Antibody Fv mutants against a bacterial thioredoxin fold protein

The target was a bacterial thioredoxin fold domain-containing protein.

Target sequence: MVTMIDFGADTCIPCKMMKPILEELHMEYKGKAAIVYVDIRGRSDIPQKYRLRGIPTQVFYDTSGKEVYRHVGFMDKASVEKQLQDMGVRK

Starting Fv, with VH and VL each numbered sequentially: VH: EVQLVQSGAEVKKPGESLKISCKGSGYSFTNYFIGWVRQMPGKGLEWMGIIYPRGSITRYSPSFQGQVTISADKSITTAYLQWSSLKASDTAMYYCARQPILSGIGLDYWGQGTLVTVSS VL: DIVMTQTPLSSPVTLGQPASISCRSSQSLVLPLDFTFLSWLQQRPGQPPRLLIYKASSRFSGVPDRFSGSGAGTDFTLKISRVEAEDVGVYYCMQDLAIPSTFGGGTKVEIK

The two are predicted to dock like this:
Amino acid sequence: MVTMIDFGADTCIPCKMMKPILEELHMEYKGKAAIVYVDIRGRSDIPQKYRLRGIPTQVFYDTSGKEVYRHVGFMDKASVEKQLQDMGVRK
Amino acid sequence: EVQLVQSGAEVKKPGESLKISCKGSGYSFTNYFIGWVRQMPGKGLEWMGIIYPRGSITRYSPSFQGQVTISADKSITTAYLQWSSLKASDTAMYYCARQPILSGIGLDYWGQGTLVTVSS
Amino acid sequence: DIVMTQTPLSSPVTLGQPASISCRSSQSLVLPLDFTFLSWLQQRPGQPPRLLIYKASSRFSGVPDRFSGSGAGTDFTLKISRVEAEDVGVYYCMQDLAIPSTFGGGTKVEIK
């Protein structure tokens, strides 16, 4: 299943702005694409392992689990939906 | 402490309408999904659907789409399950359950259940 | 729909002995970063279900450590290391990857 993971922290302002977008996308795309949030607070291993240059970061995986795109910073709902659509996901 | 308190048992006749409730407390209601699950007498669990109260977005199991309506009233932290015309086959226990969003935890806290009996 | 197949249907067990419950999904429940949308629920007689295990292997708050979950892909296991009288009930696996979410058929654990 096409998957988007948002890496963030609840203390980060643009990450807080992402949360309502992620919650809507999770409900709307359930069964079509997986929308996941990972809080990196207290997890220094995660930014290093996934080579994060900042938060929030959205990483997009195809159906084989391969990373195909990533975006650093706030990503509005329309931009996320366009990326999912470009990956063959329909609502 | 997190609690989901459901409305009391119902005895109804076929063709009657019904709206049962699930009141959440002890947490931020709009930050969690609420799901509804049916359990027919002596049977397993069946997922009916789920609501995101903040966005007023609802998703249904294909088996229940068009058969029930799921809704929520954020101002009183309450979710609802309703039928416009009950059938005898709707006789079952109905549970609401909370689901954390974006976390993969599943249905973490459950209501006590509402028994609905539909008979002529 | 993702079909969840549980075995056994019934597990009579002697107090203090282990129990093992298997769940197989018709599709992989594992996402990138090892997110696994598989949970285990317990329903004691006359009670609502309660969450035991989420993400295949994580114990929910207040769940005794005699309960453990394992597995990946399509094959998952719930183990009770030493069954106690309070463990009598029906156990369900559940996937939350796709709509509809689906449950296994249940496994009744009972004392023999």

All structures and binding changes were computed predictions, not laboratory measurements.

The first mutant was VH Arg54Lys + VH Ile57Gln + VL Ile99Val. In CDR-H2, Arg54 had formed a salt bridge with target Glu23 and Ile57 had rested on target Met27 and Glu28; in CDR-L3, Ile99 had touched target Lys30. The set was predicted to benefit binding and became the template. Lysine and valine kept the old contacts, glutamine only grazed the helix, and VH Ile50 reached target Lys30. A polar residue may have suited that acidic surface, but no mutation was isolated.

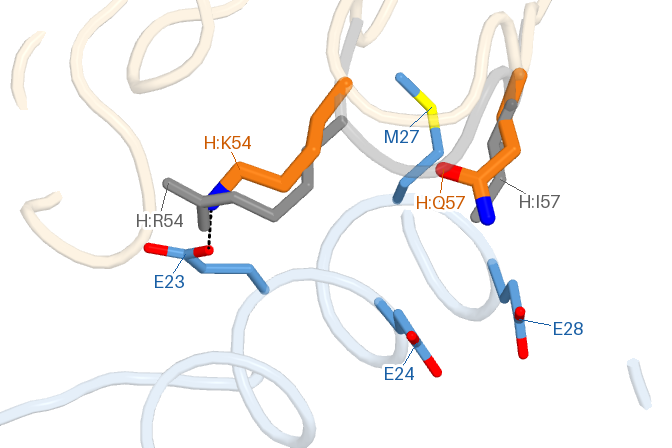
VH Ile57Gln + VH Arg54Lys, with old side chains gray, new ones orange, and target Glu23, Glu24, Met27 and Glu28 blue. Throughout, dashed lines are the polar contacts of just the one model drawn; the discussion ignores those that don't recur across predictions.

VH Leu102Gly removed a CDR-H3 side chain that had nestled among target Lys19, Leu22, His26, Ile35 and Tyr37. The computed binding call was a large loss, and the template stayed. Glycine kept the backbone hydrogen bonds to target His26 and Tyr37, suggesting that these could not compensate for the missing hydrophobic packing.

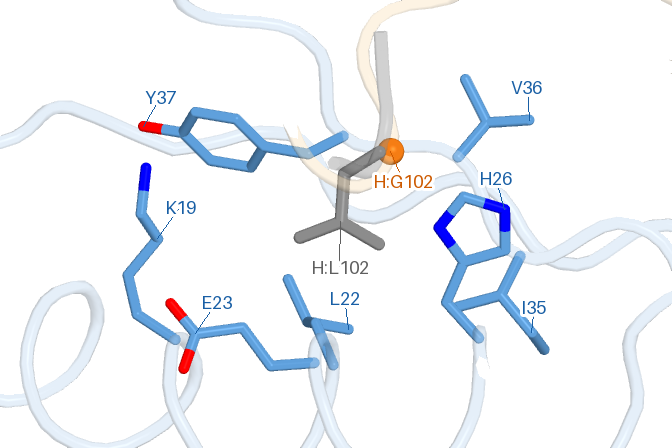
VH Leu102Gly with target Lys19, Leu22, His26, Ile35 and Tyr37.

Next came VH Phe33Ser + VH Ile101Glu. Phe33 in CDR-H1 had covered target His26 and Met27, and Ile101 in CDR-H3 had touched target Glu23 and His26. When modeled, the pair strongly destabilized the complex and was dropped. Serine made little contact. Glutamate bonded to target His26 and Lys30, but VH Tyr52 and Lys54 lost their bonds to target Glu23. Lost packing and an added charge near that acid were both plausible causes.

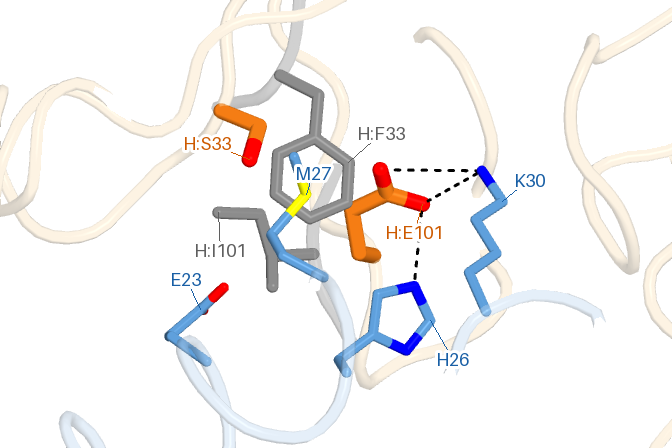
VH Phe33Ser + VH Ile101Glu with target Glu23, His26, Met27 and Lys30.

VH Ile101Tyr + VH Leu102Tyr replaced both aliphatic CDR-H3 contacts around target His26. This variant was expected to bind far less tightly than the template and was set aside. VH Tyr101 touched only target Glu23, while VH Tyr102 touched only target Tyr37 and lacked both backbone hydrogen bonds. The rings together were probably too bulky for the loop to seat.

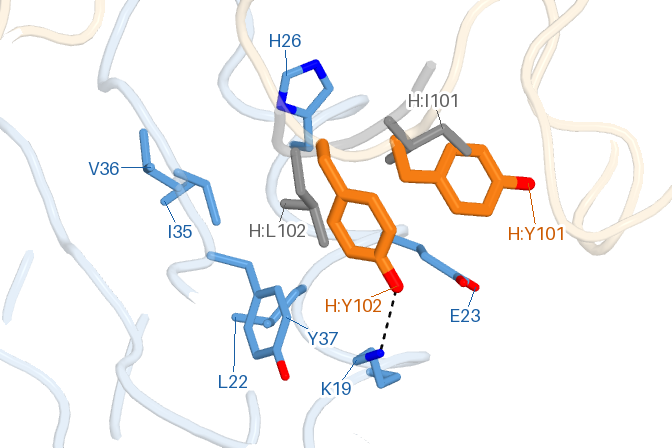
VH Ile101Tyr + VH Leu102Tyr with target Leu22, Glu23, His26 and Tyr37.

VH Gly104Pro + VL Leu33Ile + VL Leu97Tyr spanned three loops. The CDR-H3 glycine had made no lasting contact, Leu33 in CDR-L1 had lain against target Ile5, Phe7 and Tyr50, and Leu97 in CDR-L3 against target Met1. The set was predicted to be neutral and was not kept. Isoleucine met target Thr3, Ile5 and Tyr61, and tyrosine bonded to the target Met1 backbone, while VL Asp96 lost its backbone hydrogen bond to target Lys30. Gains and losses may have cancelled.

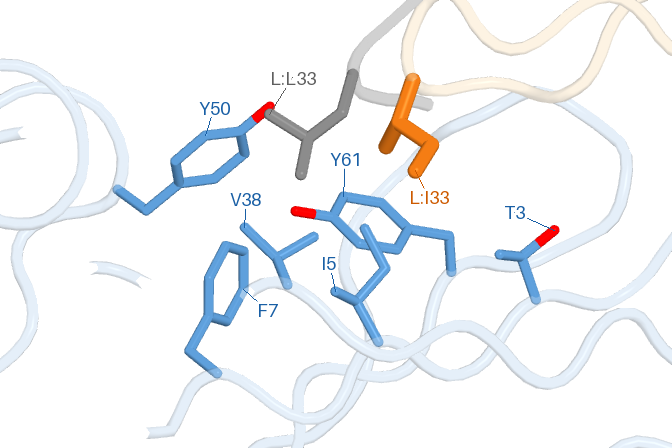
VL Leu33Ile with target Thr3, Ile5, Phe7, Tyr50 and Tyr61.

VH Phe33Leu replaced the ring lying over target His26 and Met27. The computed call was a gain, making this the template. Leucine held only the methionine, and VH Leu102 lost its hydrogen bond to target His26. The contacts did not explain the gain, though a smaller hydrophobic residue may have fitted more easily.

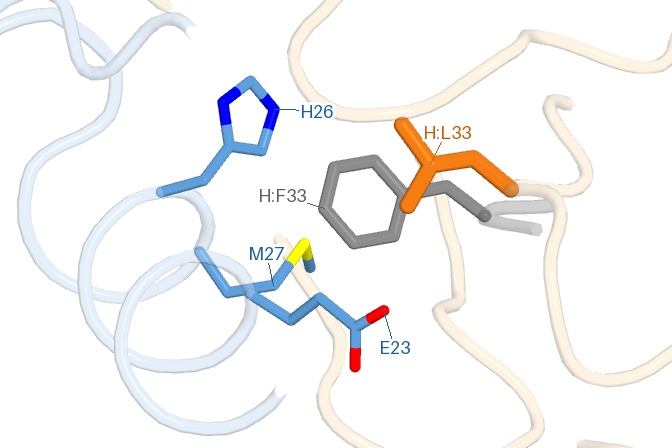
VH Phe33Leu with target Glu23, His26 and Met27.

VH Leu102Tyr changed only the leucine between the target helix and the strand bearing Ile35 and Tyr37. The modeled complex was destabilized, so leucine stayed. Tyrosine kept the backbone bond to target Tyr37 and reached Glu23, but lost Lys19 and Ile35. A flat ring apparently matched this hollow less well than a branched chain.

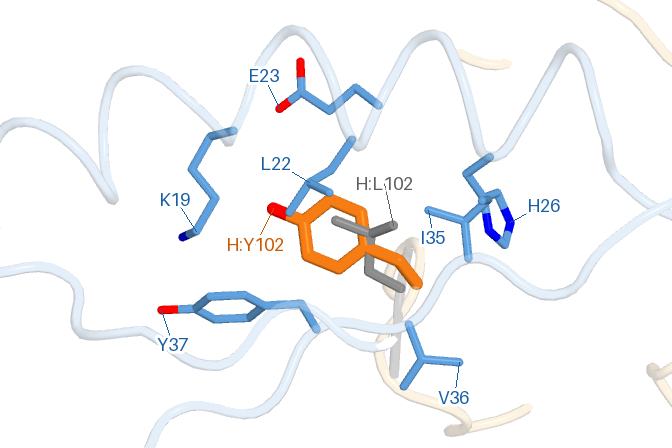
VH Leu102Tyr with target Lys19, Leu22, Glu23, Ile35 and Tyr37.

In VH Tyr52Asn + VL Val99Gln, the CDR-H2 tyrosine had hydrogen-bonded to target Glu23 and leaned on it and Met27, while the valine had touched target Lys30. The variant was expected to bind much more weakly than the template and was dropped. Glutamine kept the lysine contact, but asparagine merely brushed target Met27, and neighboring VH Ile50, Gln57 and Arg59 also lost contacts. Removing the ring was the likelier cause, though it was not tested alone.

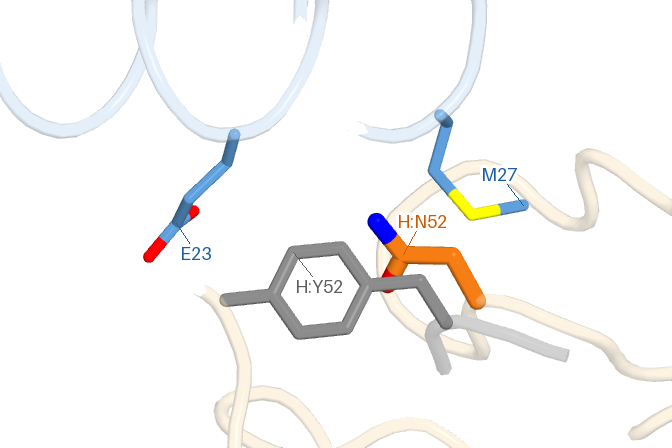
VH Tyr52Asn with target Glu23 and Met27.

VH Thr58Ser + VL Pro32Ile + VL Ala98Gln followed. The CDR-L1 proline had sat against target Thr3 and Tyr61; the threonine had skimmed target Met27, and the alanine target Lys30 and Gly31. The set was predicted to be highly detrimental and was discarded. No reliable binding arrangement emerged, so contacts offered no explanation. Losing proline's rigidity was one possibility.

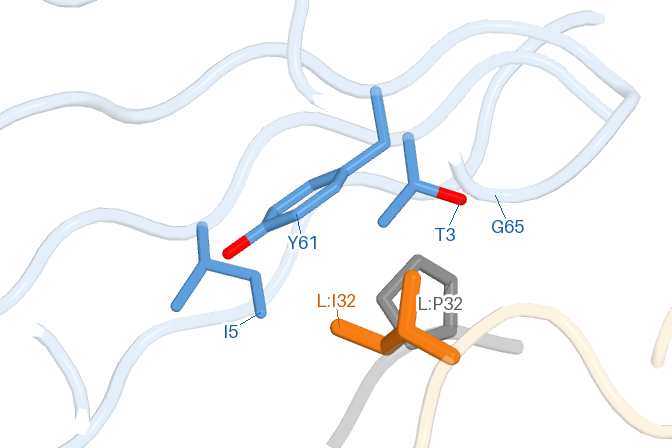
VL Pro32Ile with target Thr3, Ile5, Tyr61 and Gly65.

VL Phe35Leu + VL Ala98Gly trimmed a CDR-L1 ring on target Val36 and Val38 and the CDR-L3 alanine near target Lys30 and Gly31. The computed call was a gain, and both entered the template. Leucine retained target Val36 and glycine remained peripheral, while framework VH Trp47 reached target Lys30 and VL Leu33 reached target Tyr61. Less bulk at either site may have let the Fv settle closer.

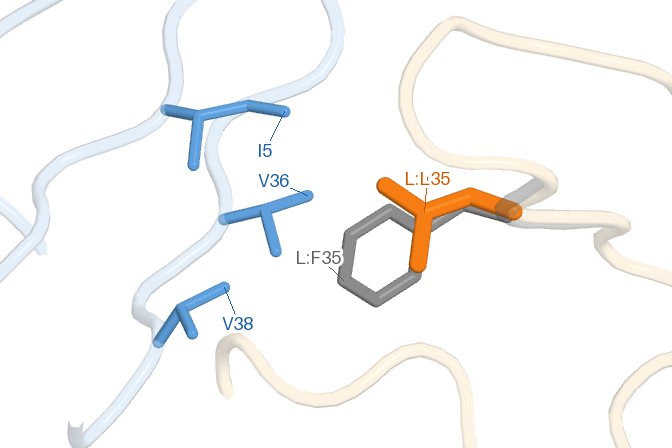
VL Phe35Leu with target Ile5, Val36 and Val38.

VL Leu33Ile, now alone, altered the contact with target Ile5, Phe7, Tyr50 and Tyr61. The modeled complex was about as stable as before, and the template stood. Isoleucine kept only target Ile5 and Tyr50, suggesting that this hydrophobic patch tolerated either branching pattern.

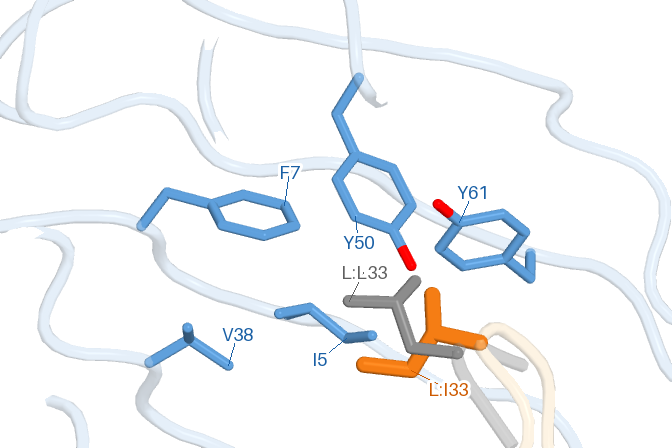
VL Leu33Ile with target Ile5, Phe7, Tyr50 and Tyr61.

VL Leu97Tyr replaced the leucine beside target Met1. Taken alone, it was expected to bind about as tightly as the template and was not adopted. Tyrosine added a hydrogen bond to that methionine's backbone and VL Phe37 met target Ala34, but VL Asp96 again lost its backbone bond to target Lys30, perhaps an even trade.

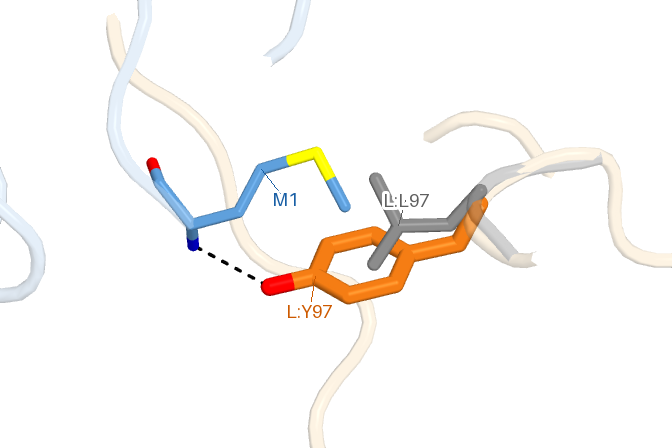
VL Leu97Tyr with target Met1.

VH Leu102Phe + VL Leu31Trp enlarged the leucine between target helix and strand, and a CDR-L1 residue that had only skirted target Met1, Thr3 and Ala34. The pair was predicted to harm binding greatly and was rejected. Tryptophan hydrogen-bonded to target Thr3, but phenylalanine lost target Ile35 and the backbone bond to Tyr37. This echoed the poor fit inferred for tyrosine, although tryptophan may have contributed, since its loop neighbors also lost contacts.

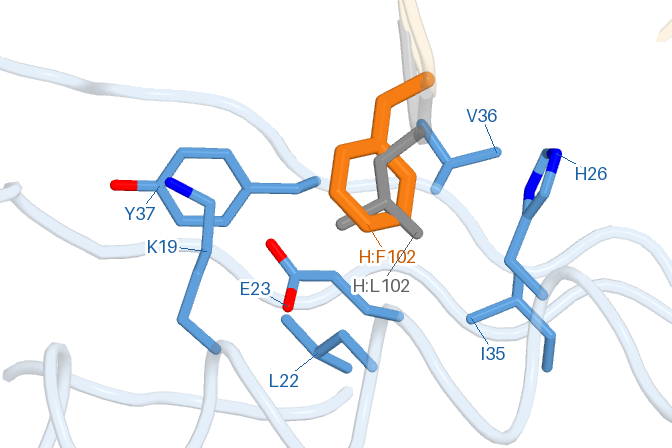
VH Leu102Phe with target Leu22, His26, Ile35, Val36 and Tyr37.

VH Ile50Tyr + VH Gln57Leu changed two CDR-H2 residues on target Met27, the isoleucine also touching target Lys30. When modeled, the pair destabilized the complex and was not kept. Tyrosine added a hydrogen bond to target His26 and leucine reached target Glu24, but VH Trp47 lost target Lys30 and VL Leu33 lost target Tyr61. Crowding by the ring, or a nonpolar residue beside an acid, could have been responsible.

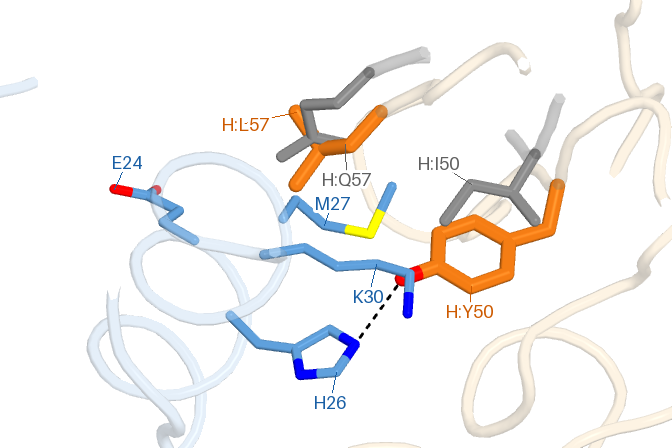
VH Ile50Tyr + VH Gln57Leu with target Glu24, His26, Met27 and Lys30.

In VH Gln57Ser + VH Arg59Tyr + VH Ile101Gln, the glutamine had touched target Met27, the arginine had bonded to the backbone of target Met27 and Lys30, and the isoleucine had rested on target Glu23 and His26. The variant was expected to bind far less tightly, so the template remained. VH Tyr59 and Gln101 hydrogen-bonded to the helix, but the Fv shifted, and VH Leu33 and Ile50 left target Met27. The new bonds probably did not repay that packing.

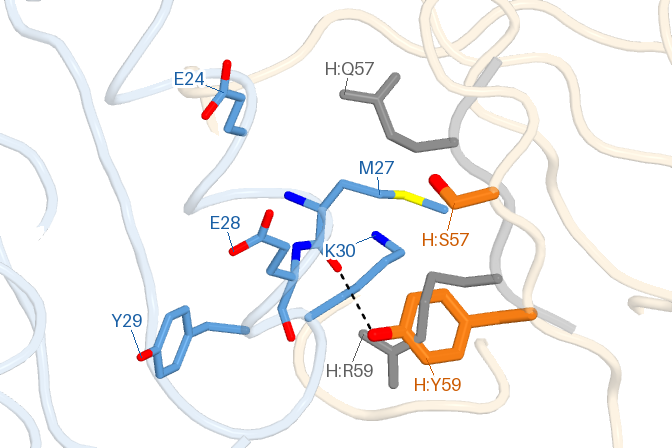
VH Arg59Tyr + VH Gln57Ser with target Glu24, Met27, Glu28 and Lys30.

The best design carried VH Phe33Leu + Arg54Lys + Ile57Gln and VL Phe35Leu + Ala98Gly + Ile99Val. It was predicted to bind far better than the starting Fv, with a confidently modeled interface.

Final sequence: VH: EVQLVQSGAEVKKPGESLKISCKGSGYSFTNYLIGWVRQMPGKGLEWMGIIYPKGSQTRYSPSFQGQVTISADKSITTAYLQWSSLKASDTAMYYCARQPILSGIGLDYWGQGTLVTVSS VL: DIVMTQTPLSSPVTLGQPASISCRSSQSLVLPLDLTFLSWLQQRPGQPPRLLIYKASSRFSGVPDRFSGSGAGTDFTLKISRVEAEDVGVYYCMQDLGVPSTFGGGTKVEIK

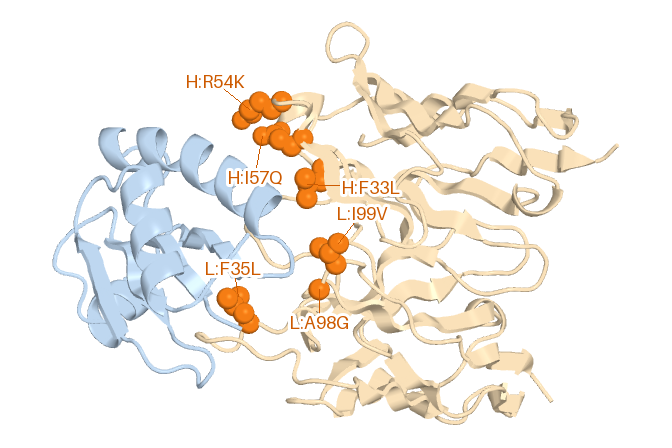
The final complex, with the target pale blue, the binder pale orange and mutated side chains as orange spheres.

The predictions favored leucine at VH 102, fitted between helix and strand with its backbone bonded to target Tyr37, and isoleucine beside it at VH 101. They favored surrounding target Met27 with VH Leu33, Ile50, Tyr52 and Gln57, and supplying polar partners nearby: VH Tyr52 and Lys54 for target Glu23, VH Arg59 for the target backbone, and VL Asp96 for target Lys30. Modest hydrophobic residues covered the target strands: proline at VL 32, leucine or isoleucine at VL 33, and leucine at VL 35. The predictions disfavored glycine or aromatic rings at VH 102. On evidence from combined mutations only, they also argued against shrinking VH Tyr52, enlarging VH Ile50, or replacing VH Arg59, VH Ile101 or VL Pro32. Extra hydrogen bonds brought no predicted gain when existing contacts were lost alongside them.